Mutations in a minibinder against a bacterial cytokinin riboside 5'-monophosphate phosphoribohydrolase

Target sequence: MRAVTVFCGASPGRGEAYARAADELGAALAEAGLHLVYGGASVGLMGGLADAALRAGGTVTGVIPRAMLPYEIAHPGLTDLHVVPDMHARKALMGELGDAFVTLPGGFGTAEEFFEALTWSQLRLHAKPCVLLDVAGYYRPLLAFLDHAVTEGFVARRDADRIVVTDDPAGVVAALGATRRP

Starting binder sequence: QSLDDLSPEEAFRRLSPEQRSALRQLGRYARDPDGTGLSVDEVIRFRSKVQPKGSEAAYFRILDYAEQQ

Backbone model:
């Protein structure tokens, strides 16, 4: 495993826990020698994640759609920045560059990215680990919905069980090692 | 002063002439990235020059206002 793709919000969310988790995750990935792939912005959880990885001596690739450039401040200090035509190309390239997926808190876009990665795993388009980082219980309602989807027969239990859930940003690297596939 | 305390017009007028020009170009790019003639590097530079204090929502309102000017 050489690179990890992280999905997270452009906003910092409410309170301090989400920002701290992003900071801890960025540092942990860099300290493990893992390259960070993310959305490319310099603000919110995205900015904190990238800043922490770079401060810890890590390398970082950002991927930004052209149409988002006037809205997002592209991070000036990244190792690489890919400007792509659209959101579909953003998700495709982020998925290709990472050997694993980690999802921090975020809104609709973060959830979309998370479910796309899970669907690709279910369809055997990849065998990459999908970790959900449940900071301060943010994802408990989502996990409850997924359990309900299993109960109602829309999701197979074995597919729901492919999601690695943790609330420990610093322990994500160990969790990825435990779920790694050849 | 935070953009959240100002109307979009007031916030726009308090920017420098350079920042207002950059913000107009950013607005046009957002609507039609291919129709502006701007390079990716130019857009990134323009965006970096306009970092006013305030929420993202306030920034988006001023961007919309500038695009219409």
């Amino acid at each position: 495993m050489r690179a990890v793709t992280v999905f997270c919000g452009a906003s910092p969310g409410r309170g301090e826990a989400y920002a701290r988790a992003a900071d801890e995750l960025g540092a942990a990935l860099a300290e493990a020698g893992l390259h960070l792939v993310y959305g490319g912005a310099s603000v919110g959880l995205m900015g904190g994640l990238a800043d922490a990885a770079l401060r810890a001596g890590g390398t970082v690739t950002g991927v930004i759609p052209r149409a988002m450039l006037p809205y997002e401040i592209a991070h000036p200090g990244l190792t690489d920045l890919h400007v792509v035509p659209d959101m579909h190309a953003r998700k495709a390239l982020m998925g290709e560059l990472g050997d694993a997926f980690v999802t921090l808190p975020g809104g609709f876009g973060t959830a979309e990215e998370f479910f796309e990665a899970l669907t690709w795993s279910q369809l055997r388009l990849h065998a990459k680990p999908c970790v959900l980082l449940d900071v301060a219980g943010y994802y408990r309602p989502l996990l409850a919905f997924l359990d309900h989807a299993v109960t109602e027969g829309f999701v197979a239990r074995r597919d729901a069980d492919r999601i690695v859930v943790t609330d420990d940003p610093a322990g994500v690297v160990a969790a990825l090692g435990a779920t790694r596939r050849p | 002063q935070s953009l959240d305390d100002l109307s979009p017009e007031e916030a726009f007028r308090r920017l420098s002439p350079e920042q207002r020009s950059a913000l107009r170009q950013l607005g046009r790019y957002a609507r039609d990235p291919d129709g502006t003639g701007l390079s990716v590097d130019e857009v990134i530079r323009f965006r970096s020059k306009v970092q006013p204090k305030g929420s993202e929502a306030a920034y988006f309102r001023i961007l919309d206002y500038a695009e219409q000017q």

All structures and changes in binding described here were computed, and none was checked by experiment.

1. The first variant carried V40L in binder helix 3, where Val40 packed against the target's Leu69 and Val83. The mutation was predicted to weaken binding relative to the parent (the best design so far, here the starting one). No reliable pose emerged, but the longer, differently branched leucine may have fitted this surface less well.

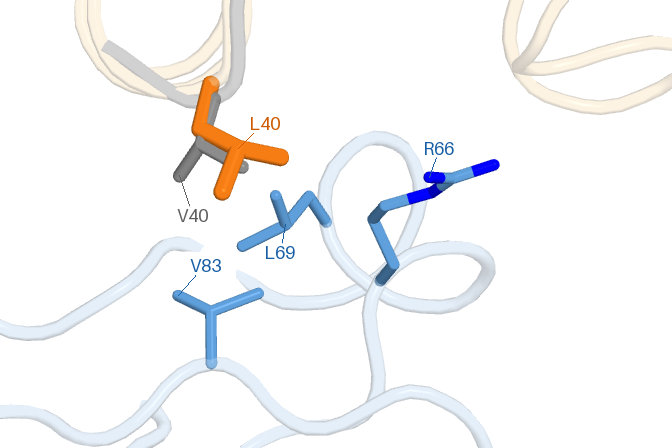
V40L beside target Arg66, Leu69 and Val83, with the old side chain in gray, the new one in orange and target residues in blue. The close-ups each come from a single predicted structure, whose polar contacts are dashed; the text goes by what most predictions agree on, which may be fewer bonds.

2. D34Q and F60L were made together. Binder Asp34, in a loop, formed a salt bridge with target Arg66, and Phe60 in helix 4 lay against target Tyr71. The pair was expected to hurt considerably, and the variant could not be placed with confidence. Either the lost charge or the lost aromatic ring could have been responsible.

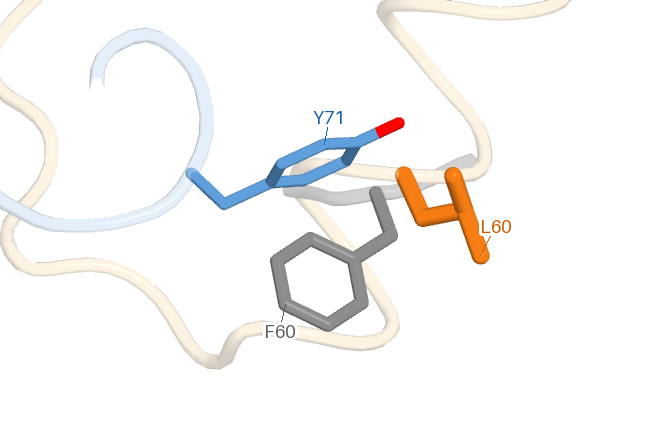
F60L near target Tyr71, with the variant overlaid on the parent's pose.

3. D34S changed only the aspartate that paired with target Arg66. Binding was predicted to weaken sharply. The pose was uncertain, but a short, neutral serine cannot form a salt bridge. Together with the glutamine variant, this suggested that position 34 needed its negative charge.

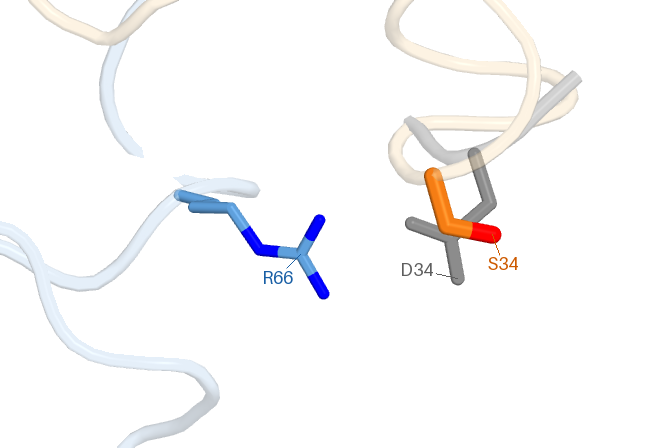
D34S near target Arg66, with the variant overlaid on the parent's pose.

4. I44V shortened a helix 3 side chain that touched target Leu69 and Ala74. This was expected to hurt binding. No dependable contacts could be assigned, although removing a methyl group plausibly loosened the hydrophobic packing.

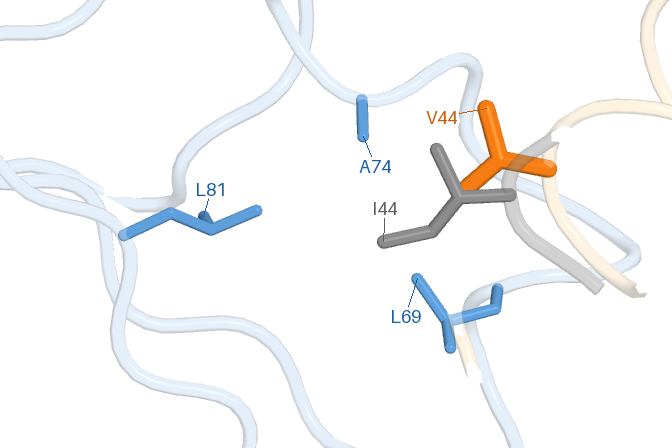
I44V with target Leu69, Ala74 and Leu81.

5. S48W replaced a helix 3 serine that had no consistent contact with the target. The mutation was predicted to strengthen binding and was carried forward. Trp48 hydrogen-bonded to the backbone of target Ala74 and packed against Pro76. The indole, with its broad face and NH donor, apparently extended the interface along a target loop that serine was too short to engage.

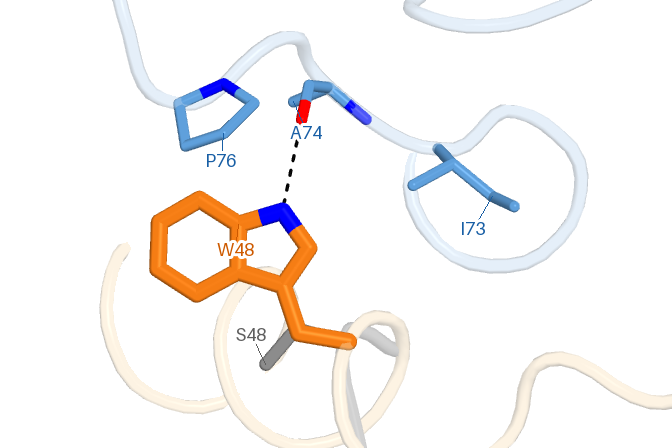
S48W with target Ile73, Ala74 and Pro76.

6. V43I and Y59I were introduced into the Trp48 parent. Val43 in helix 3 contacted target Leu69, while Tyr59 in helix 4 hydrogen-bonded to the backbone of target Pro70. A large weakening of binding was predicted, with no trustworthy pose. Ile59 lacked a side-chain donor and Ile43 may have crowded its neighbors, but the two effects could not be separated.

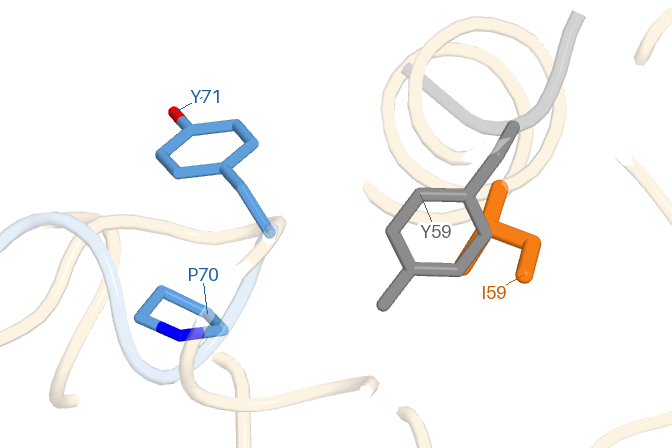
Y59I near target Pro70 and Tyr71, with the variant overlaid on the parent's pose.

7. F60W enlarged the helix 4 ring that rested on target Tyr71. It was expected to hurt badly. The binding arrangement was unresolved, though the bulkier indole may not have fitted the space occupied by phenylalanine.

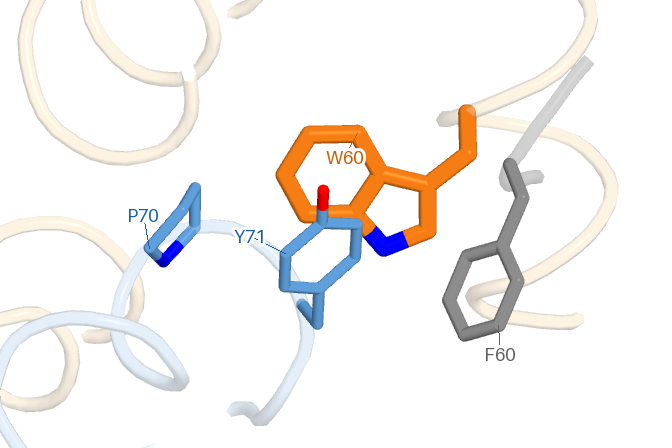
F60W near target Pro70 and Tyr71, with the variant overlaid on the parent's pose.

8. Y59F removed the hydroxyl from the binder tyrosine that bonded to the backbone of target Pro70. The prediction was for much weaker binding, and no pose was well defined. Because the ring was retained, the likely cause was the missing hydrogen bond, which the earlier Ile59 could not have supplied either.

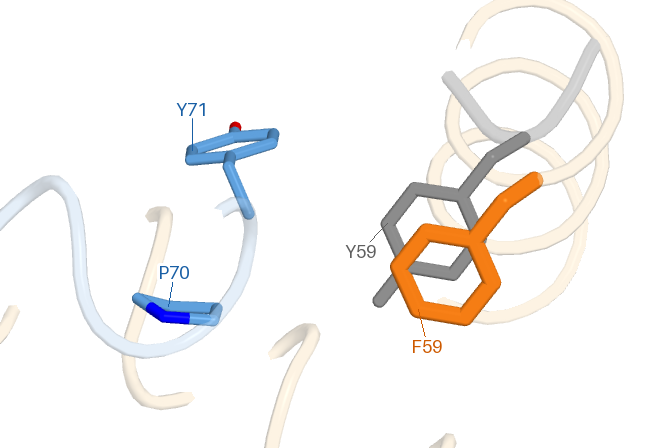
Y59F with target Pro70 and Tyr71.

9. V40D put a negative charge in place of the helix 3 valine that touched target Leu69 and Val83. Binding was predicted to strengthen, and the variant became the parent. Asp40 kept both contacts and also packed against target Arg66, forming a salt bridge with it. Elsewhere, binder Tyr29 gained a hydrogen bond to the Arg66 backbone, and binder Val43 reached target Pro70. Aspartate probably suited the site because it was compact enough to sit beside the hydrophobic residues while giving Arg66 a second acidic partner.

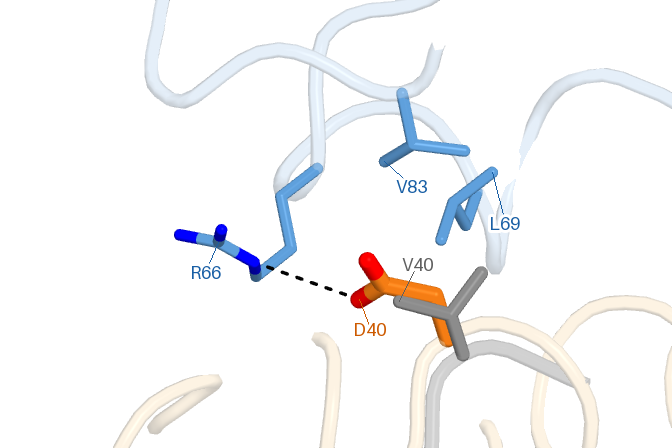
V40D with target Arg66, Leu69 and Val83.

10. D40A trimmed back the new aspartate, which bridged to target Arg66 and also touched Leu69 and Val83. This was expected to hurt severely. Although the pose was unreliable, alanine offered no charge and less packing surface, so small size alone did not seem to explain the benefit of Asp40.

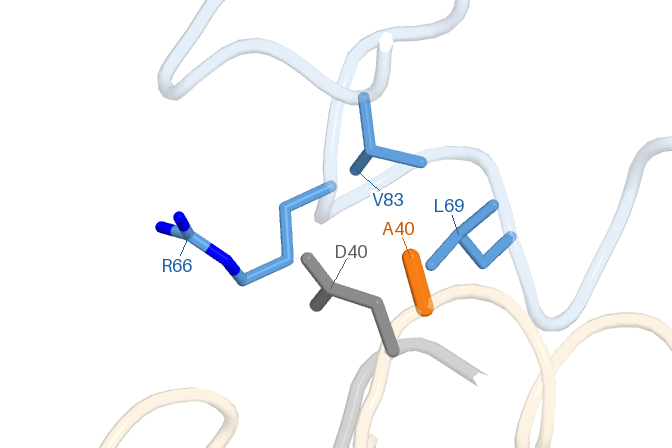
D40A near target Arg66, Leu69 and Val83, with the variant overlaid on the parent's pose.

11. Y29Q altered binder helix 2, where Tyr29 lay against target Arg66 and Pro70 and hydrogen-bonded to the Arg66 backbone. The mutation was predicted to weaken binding greatly and gave no credible pose. Glutamine can form hydrogen bonds but has no ring, suggesting that the flat packing surface mattered.

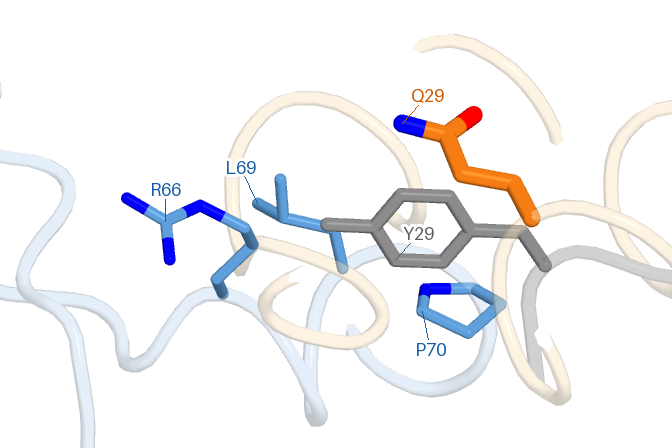
Y29Q near target Arg66, Leu69 and Pro70, with the variant overlaid on the parent's pose.

12. A30P replaced the helix 2 alanine that sat against target Pro70 and Tyr71. A substantial loss of binding was predicted, and the contacts remained undetermined. Proline lacks a backbone NH and restricts the chain, so it may have distorted the helix where it met the target.

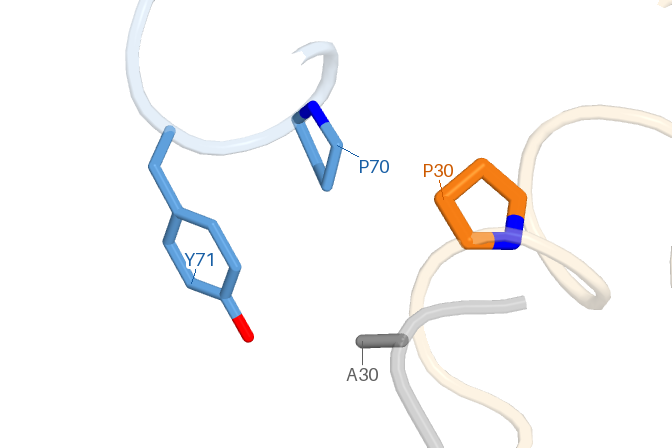
A30P with target Pro70 and Tyr71.

13. Y29H was combined with R47L. Binder Tyr29 contacted target Arg66 and Pro70, with a hydrogen bond to the Arg66 backbone. Arg47 in helix 3 bonded to the backbones of target Pro70 and Tyr71 and packed against Pro70 and Ile73. Together the mutations were expected to hurt a great deal, and no convincing pose was found. Leucine could not replace the arginine's hydrogen bonds, and histidine offered a smaller, more polar ring; either or both may have contributed.

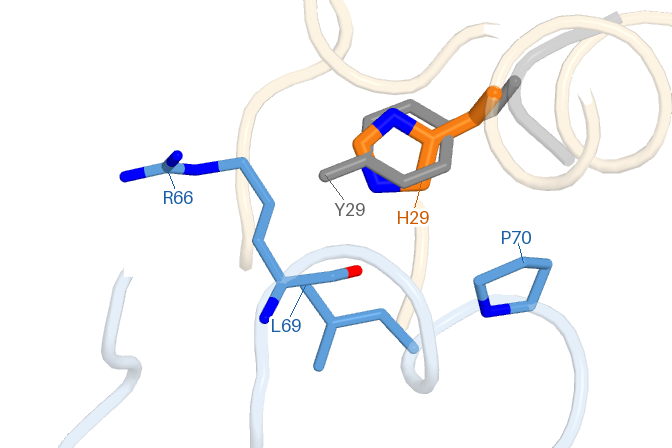
Y29H near target Arg66, Leu69 and Pro70, with the variant overlaid on the parent's pose.

14. R14L and Y29F were made together. Arg14 in binder helix 1 had no persistent target contact, whereas Tyr29 bonded to the backbone of target Arg66 and packed on Arg66 and Pro70. The pair was predicted to strengthen binding, and both mutations were kept. Leu14 likewise made no steady contact. Phe29 preserved the packing but lost the hydrogen bond, while the backbone of binder Pro33 gained one to Arg66. The hydroxyl therefore seemed dispensable when a six-membered ring remained, although neither mutation could be credited alone with the gain.

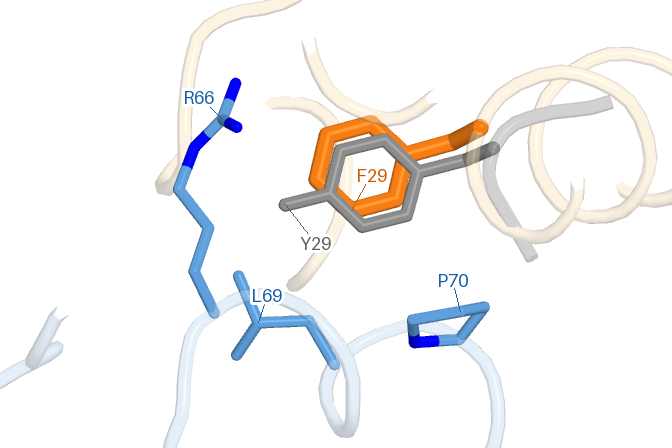
Y29F with target Arg66, Leu69 and Pro70.

15. D40V and W48R both changed helix 3. Asp40 paired with target Arg66 and touched Leu69 and Val83, and Trp48 engaged the target's Ala74 backbone and Pro76. Binding was predicted to weaken markedly, so the parent was retained. Val40 still contacted Leu69 and Val83 but lost Arg66, while Arg48 kept both the Ala74 hydrogen bond and the Pro76 contact. The missing salt bridge was a likely cause, in line with the other position 40 variants, but the flexible arginine may also have packed less well than tryptophan.

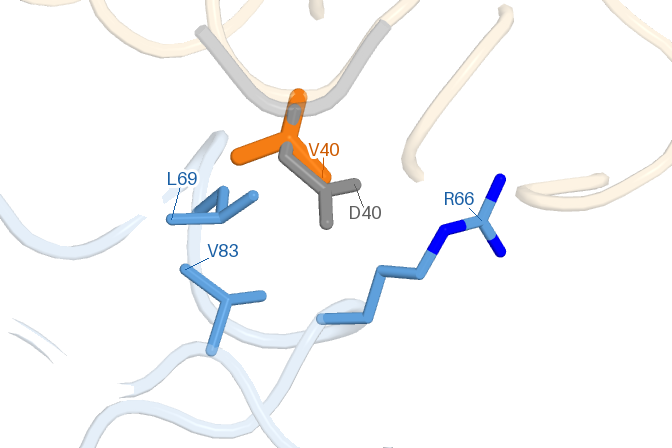
D40V with target Arg66, Leu69 and Val83.

The best design overall was variant 14, carrying R14L, Y29F, V40D and S48W. It was predicted to bind far more strongly than the starting design, and its interface was modelled with confidence.

Final binder sequence: QSLDDLSPEEAFRLLSPEQRSALRQLGRFARDPDGTGLSDDEVIRFRWKVQPKGSEAAYFRILDYAEQQ

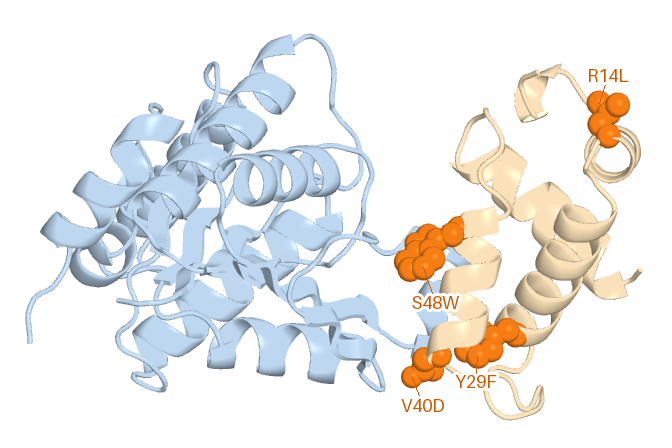
The final complex, with the target in pale blue, the binder in pale orange and side chains that differ from the start as orange spheres.

The predictions favored a binder that combined charge pairing, close packing and backbone hydrogen bonds along the target stretch from Arg66 to Pro76. Target Arg66 was best served by aspartates at binder positions 34 and 40. Around target Pro70 and Tyr71, the preferred residues were a six-membered aromatic ring at 29, alanine at 30 and phenylalanine at 60, with Leu26 and Leu63 adding contacts that were not tested. Target Leu69 was covered by binder Val43 and Ile44. The target backbone at Pro70, Tyr71 and Ala74 called for hydrogen-bond donors, supplied by binder Tyr59, Arg47 and Trp48, the last also covering Pro76. Val43 and Arg47 were changed only alongside other residues, so their individual requirements were less certain.

The predictions argued against neutral residues at 34 or 40, glutamine at 29, proline at 30, shortening Ile44, enlarging Phe60 and removing the hydroxyl of Tyr59.